Student: The target is ribonuclease P protein component 4 from Methanolacinia, or possibly one domain of it. It is rich in arginine and lysine, yet the site mixes charged side chains with aromatic and aliphatic ones. How can a nanobody cover the greasy parts without burying polar groups unpaired?

Target sequence: MAPRRNKNTERKIAEERIERLFEAAHTVYEKDPSLSGRYVILAIKIAMKYRVKIPDRYRHSYCRKCFSFFSPGNNTRTRINSGKVTLTCTNCGYIRRYPIKERR

Starting nanobody: QVQLQESGGGLVQAGGSLRLSCAASGNSFSLFNMGWYRQAPGKEREFVAAINSMGKTGYADSVKGRFTISRDNAKNTVYLQMNSLKPEDTAVYYCASFFFDYWGQGTQVTVSS

The predicted pose of the binder on its target:
Amino acid sequence: MAPRRNKNTERKIAEERIERLFEAAHTVYEKDPSLSGRYVILAIKIAMKYRVKIPDRYRHSYCRKCFSFFSPGNNTRTRINSGKVTLTCTNCGYIRRYPIKERR
Amino acid sequence: QVQLQESGGGLVQAGGSLRLSCAASGNSFSLFNMGWYRQAPGKEREFVAAINSMGKTGYADSVKGRFTISRDNAKNTVYLQMNSLKPEDTAVYYCASFFFDYWGQGTQVTVSS
Repeated sequence: MAPRRNKNTERKIAEERIERLFEAAHTVYEKDPSLSGRYVILAIKIAMKYRVKIPDRYRHSYCRKCFSFFSPGNNTRTRINSGKVTLTCTNCGYIRRYPIKERR
Repeated sequence: QVQLQESGGGLVQAGGSLRLSCAASGNSFSLFNMGWYRQAPGKEREFVAAINSMGKTGYADSVKGRFTISRDNAKNTVYLQMNSLKPEDTAVYYCASFFFDYWGQGTQVTVSS
């Protein structure tokens, strides 16, 4: 028996499902934001079940409160004051602040 | 870690065009949301344009119809094509990732009347 090959196959399938779900979330966002959020939630559940990581590009692509897929400039508002970036999700009002890391 | 380097700035007359480039080093650039921001002397940095990993774009009202953001994932580069430039577009232009952990050093754009 080769149970490790089965688990590696399951993880690859899970990774492909996660990719497709994030693409579907983006595709349906304008027509059905609630469905878009459900796709994001499902991708997160799949990642937890199969112990695969959500790539960084996706971890920062959705609102942590309402799970709306971000379309910057359209459903986010960005203000930059005093070395901080304030990002607002316009769908649910969730606010996150990021310091600007000065290296100059 | 990602490093961003802007280029393509310069002096141009009003009505002219410039194309800014933001070259990224590091893996997975094609997968990040990227944006352009600008800062005029004595003002806070402001949003100009952004493009997500799927190619959806957004613009500040002041630049819509004149500026176009694009990306070339094979070259890990984001572009800002700036047409019909006005003196009020004069600023240092910065490239940044969406979660703002990575900023470039900036490139100066000066538009003379």

Tutor: We can follow that through mutations in the nanobody, whose contacts are all with target residues. Numbering is sequential along each chain, not by an antibody scheme. Every structure and every shift in binding here is computed, with no measurement to confirm it.

Student: What about A50Y? This CDR2 alanine rests against the target's P72.

Tutor: It is predicted to impair binding severely. No reliable complex emerges, so contacts cannot tell us why. The tyrosine may lack room in these surroundings.

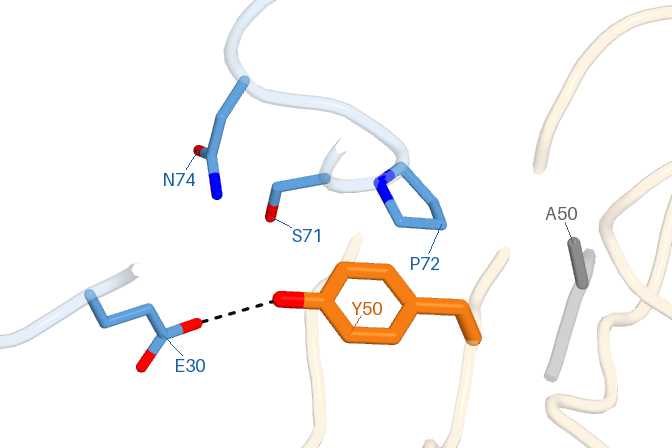
A50Y near target E30, S71, P72 and N74, with the old side chain gray, the new one orange and target residues blue. These views use one predicted model apiece and draw its polar contacts as dashes; only those that persist from model to model count as bonds in the text.

Student: F99L changes a CDR3 phenylalanine lying against target H60 and Y98.

Tutor: Predicted binding is essentially unchanged. Leucine keeps both contacts, apparently standing in for the ring. We keep the starting sequence.

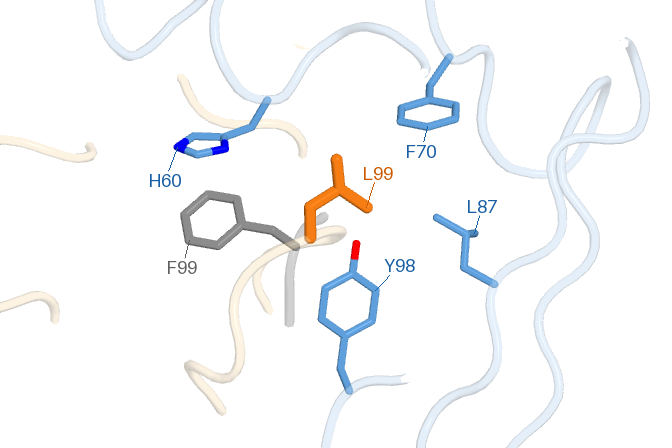
F99L with target H60, F70, L87 and Y98.

Student: And K56L, in CDR2? The lysine only grazes H26, E30 and S71.

Tutor: It performs about equally in silico and is not kept. Leucine meets H26, Y29, F69 and S71, and binder N33 and M54 gain hydrogen bonds, while binder F98 loses T76. Extra contacts need not add up to a benefit.

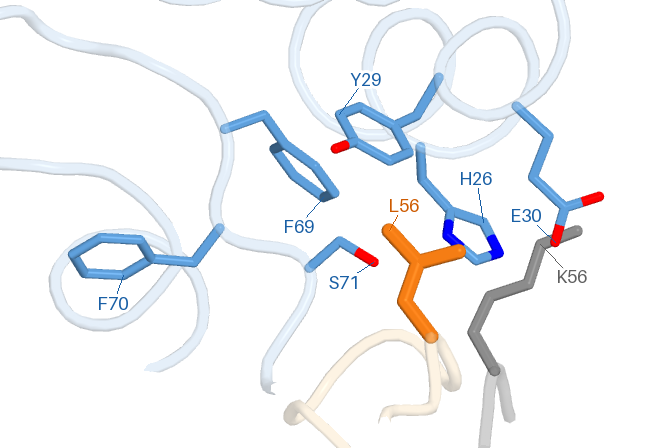
K56L with target H26, Y29, E30, F69, F70 and S71.

Student: Take T57I, G58E and F98T together. Binder T57 hydrogen-bonds to N74 through its backbone, G58 skims P72 and N74, and F98 sits against F70, P72, T76 and L87.

Tutor: This variant underperforms badly in silico, with no dependable binding arrangement. Losing the ring's contacts without replacement could matter, but no mutation is isolated.

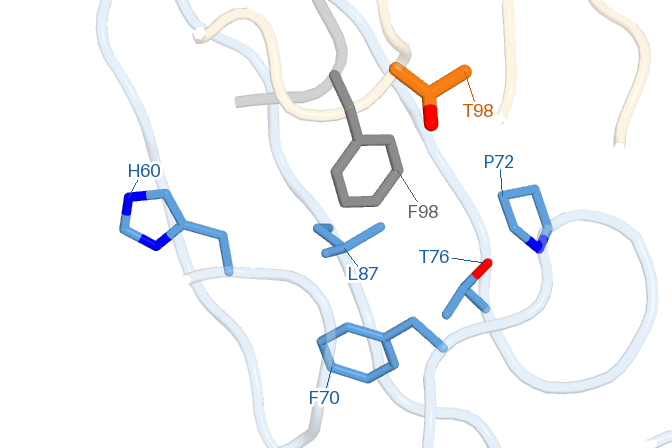
F98T with target H60, F70, P72, T76 and L87.

Student: F100P replaces a CDR3 ring that contacts target T78, V85 and Y98.

Tutor: It is expected to enhance affinity, and becomes the working design. Proline merely brushes H60, so its contacts don't explain the gain. Its restricted backbone may favor a useful loop shape, and neighboring binder F99 now also reaches F70, L87 and R96.

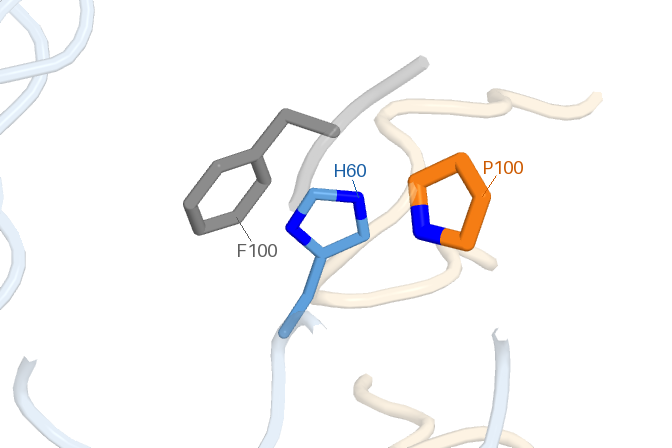
F100P near target H60, with the old binder superimposed.

Student: What of A50Y, F98G and F99Y combined? A50 touches P72, binder F98 touches F70, P72, T76 and L87, and F99 has the contacts just described.

Tutor: The trio outperforms the working design in silico and is carried forward. The nanobody shifts: Y50 covers P72 and G73, G98 makes no lasting contact, and Y99 lies against H60, S61, F70 and P72. Y99 also hydrogen-bonds to the backbone of F70 and, through its own backbone, to target Y98. In CDR1, N27 gains R57, and F29 gains F22 and Y58, though binder Y37, F47 and M54 each lose a contact.

Glycine may free room for the tyrosines, but no single mutation can take the credit. Since A50Y alone fared poorly in the starting design, its effect seems to depend on its neighbors.

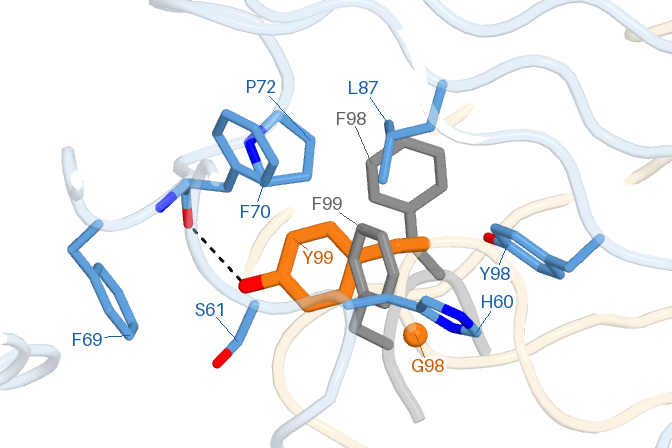
F99Y and F98G with target H60, S61, F69, F70, P72, L87 and Y98, with the old binder superimposed.

Student: Y99K swaps out that tyrosine, with its four packing partners and two hydrogen bonds.

Tutor: Affinity is expected to fall sharply, and no trustworthy complex is modelled. Lysine has no flat face for the surrounding rings, and its charge may suit this basic target poorly.

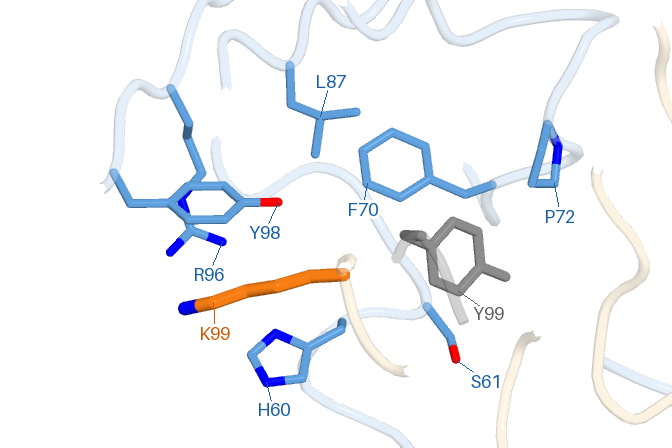
Y99K with target H60, S61, F70, P72, L87, R96 and Y98.

Student: F32Y adds a hydroxyl to the CDR1 ring touching H26.

Tutor: That is predicted to impair binding greatly. Y32 contacts R57 instead. Binder Y50 gains a hydrogen bond to the P72 backbone, but N27 loses R57, and F29 loses F22 and Y58. The longer, more polar side chain seems to dislodge CDR1.

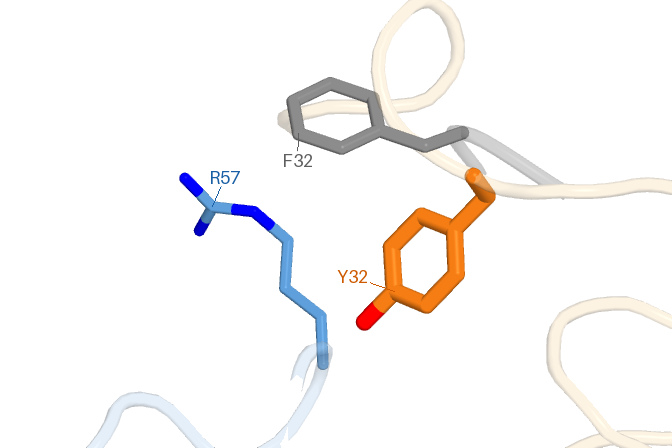
F32Y near target R57, with the old binder superimposed.

Student: How about K56H? The lysine now rests on G73 and hydrogen-bonds to its backbone and to N74.

Tutor: In silico it underperforms by a wide margin, leaving the complex unresolved. Shorter, stiffer histidine may not reach those partners. Leucine was tolerated before the nanobody shifted, so any need for lysine probably belongs to this arrangement.

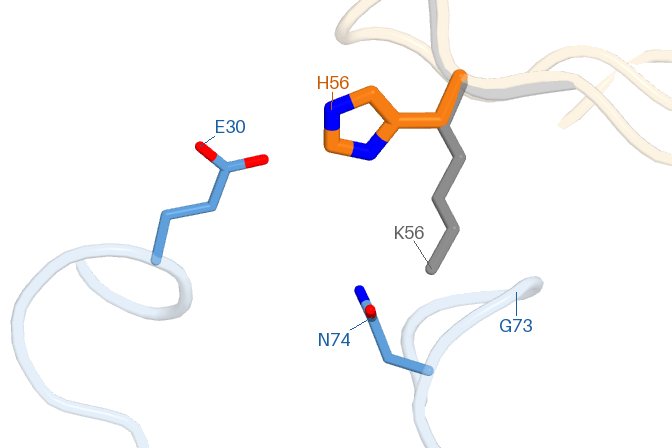
K56H with target E30, G73 and N74, with the variant superimposed on the earlier design.

Student: F32I also replaces the ring beside H26.

Tutor: It is predicted to improve binding and joins the working design. Isoleucine retains H26, so the contact itself offers no explanation. Given the tyrosine result, a more compact nonpolar group may fit better.

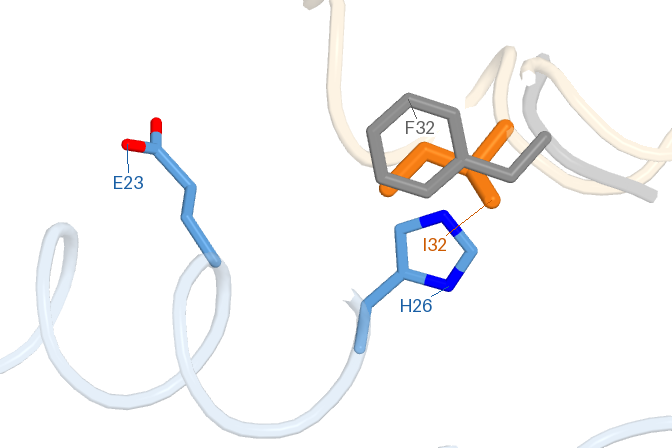
F32I with target E23 and H26.

Student: Consider F29Q, I32T and M54Q. Binder F29 nestles among F22, Y58, S61 and F69, I32 touches H26, and M54 touches target T27.

Tutor: Together they are expected to reduce affinity substantially. Q29 keeps only Y58, T32 hardly reaches H26, Q54 skims H26, T27 and E30, and binder N27 loses R57. Polar replacements probably cover this ring-rich surface poorly, though their shares cannot be separated.

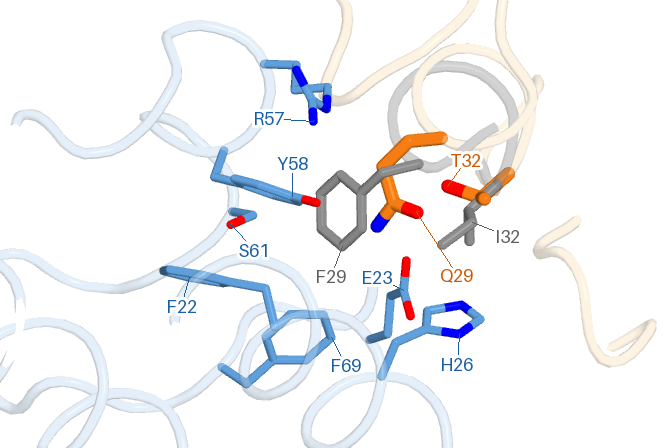
F29Q and I32T with target F22, E23, H26, R57, Y58, S61 and F69.

Student: And F29I, S30P and Y50R? F29 has those same four partners, S30 grazes R57, and Y50 covers P72 and G73.

Tutor: The combination underperforms heavily in silico. Neither I29 nor P30 holds a steady contact. R50 keeps P72 and hydrogen-bonds to its backbone, while framework E44 loses its bond to the S82 backbone. Isoleucine may not span the aromatic cluster, or proline may distort CDR1.

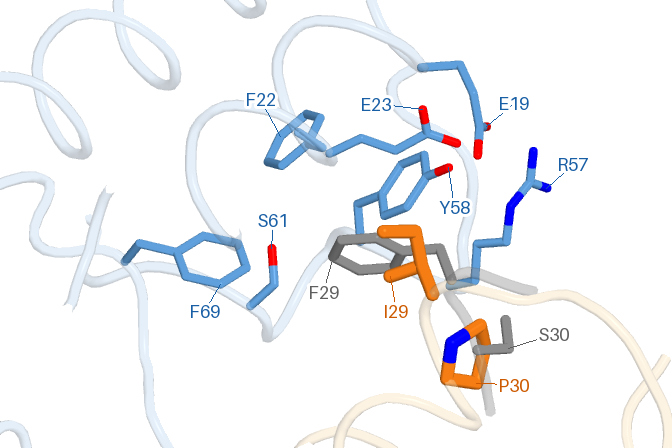
F29I and S30P with target E19, F22, E23, R57, Y58, S61 and F69.

Student: Y102P alters a CDR3 tyrosine that scarcely contacts R57.

Tutor: A large loss of affinity is expected, with no credible docked structure. So faint a contact hardly explains it. Proline lacks an amide hydrogen and may disrupt the base of the loop.

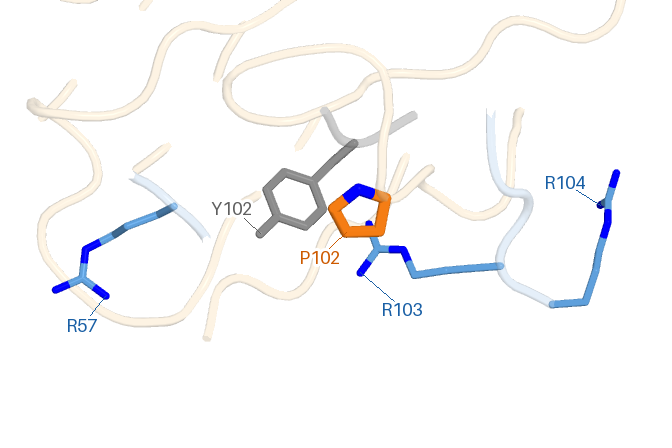
Y102P with target R57, R103 and R104.

Student: What does S53D do? This CDR2 serine hydrogen-bonds to H26.

Tutor: It outperforms the working design in silico, so we keep it. Aspartate preserves the bond and also presses against H26. A carboxylate is a good acceptor for histidine, and may gain further if the ring is protonated.

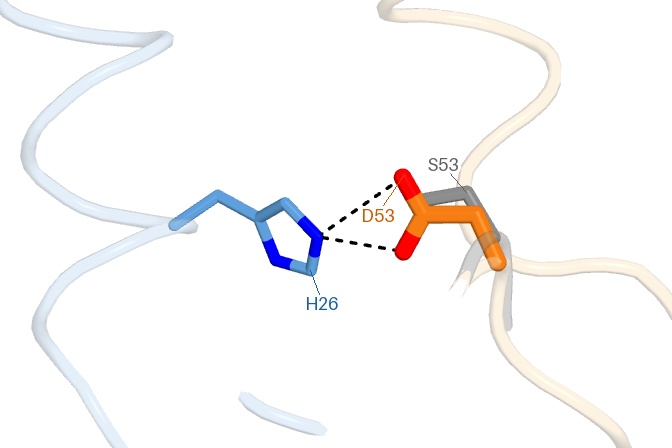
S53D with target H26.

Student: N33I changes the CDR1 asparagine against P72.

Tutor: No appreciable change in binding is predicted, and asparagine stays. I33 still touches P72, while binder Y50 trades G73 for a hydrogen bond to the P72 backbone. This position seems to accept either polarity.

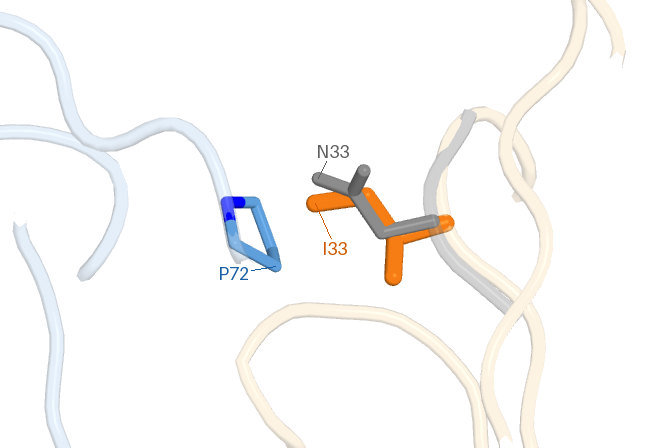
N33I with target P72.

Student: What about D53Q, Y99H and D101T? Binder D53 bonds to and touches H26, D101 hydrogen-bonds to H60, and Y99 contacts H60, S61, F70 and P72, bonding to F70 and target Y98.

Tutor: They are predicted to impair binding markedly. Q53 only brushes H26. H99 keeps the packing and the Y98 bond and adds L87, but lacks the F70 bond. T101 touches H60 and still bonds to it. Binder M54 also loses H26, and K56 its bond to N74. The missing hydrogen bonds and two lost negative charges may all contribute.

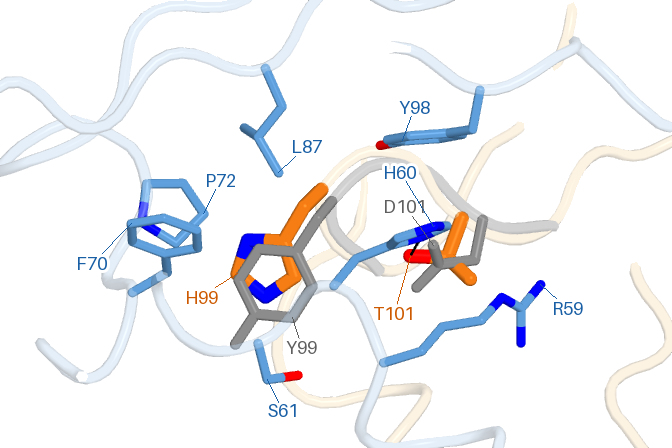
Y99H and D101T with target R59, H60, S61, F70, P72, L87 and Y98.

Student: And N27L, I32E and Y99R? Binder N27 touches R57, I32 touches H26, and Y99 has the same network.

Tutor: This variant greatly underperforms in silico, yielding no convincing complex. Charges at two packing positions are a plausible cause, echoing Y99K, but none of the three is isolated.

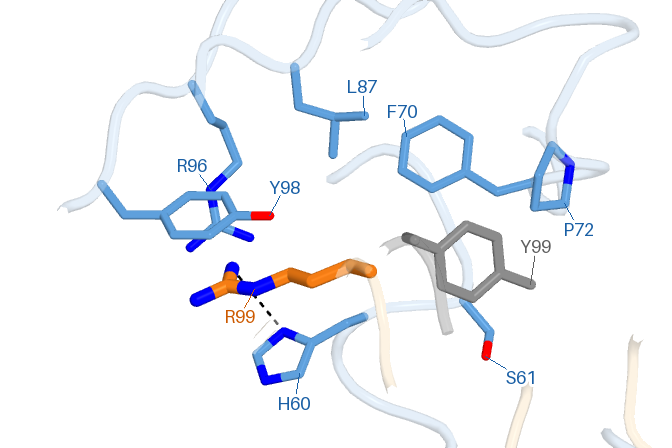
Y99R with target H60, S61, F70, P72, L87, R96 and Y98.

Student: Which design is best overall?

Tutor: The one carrying F32I, A50Y, S53D, F98G, F99Y and F100P. It far outperforms the start in silico, and its interface is modelled with confidence.

Final nanobody: QVQLQESGGGLVQAGGSLRLSCAASGNSFSLINMGWYRQAPGKEREFVAYINDMGKTGYADSVKGRFTISRDNAKNTVYLQMNSLKPEDTAVYYCASGYPDYWGQGTQVTVSS

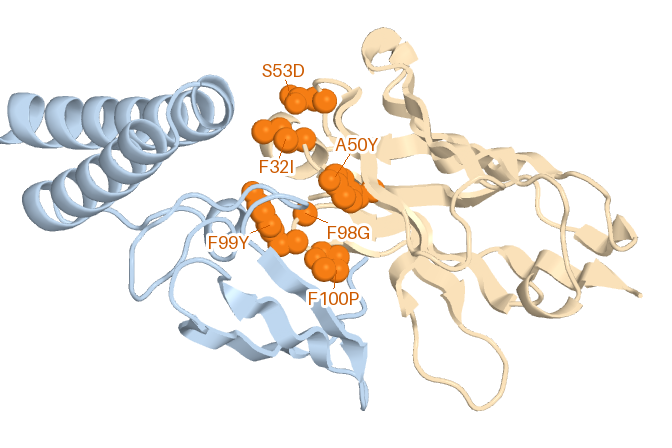
The final complex, with the target pale blue, the binder pale orange and side chains that differ from the start as orange spheres.

Student: So what does this target want from a binder?

Tutor: The predictions favor tyrosine at binder position 99, covering H60, S61, F70 and P72 and bonding to the F70 backbone, in a loop with G98 and P100. They favor aromatic F29 in the cluster of F22, Y58 and F69, Y50 over P72 and G73, and compact nonpolar I32 with acidic D53 at H26. The evidence for positions 29, 50 and 98, and for choosing tyrosine at 99, rests largely on combined mutations.

Around these, binder K56 forms a salt bridge with E30 and bonds to N74, D101 bonds to H60, and framework Y37, R45 and W103 cover the target's I80 and I100 between them.

In this arrangement, the predictions argue against positive charge at 99, tyrosine at 32, histidine at 56 and proline at 102, and more tentatively against making 29, 32 and 54 polar together.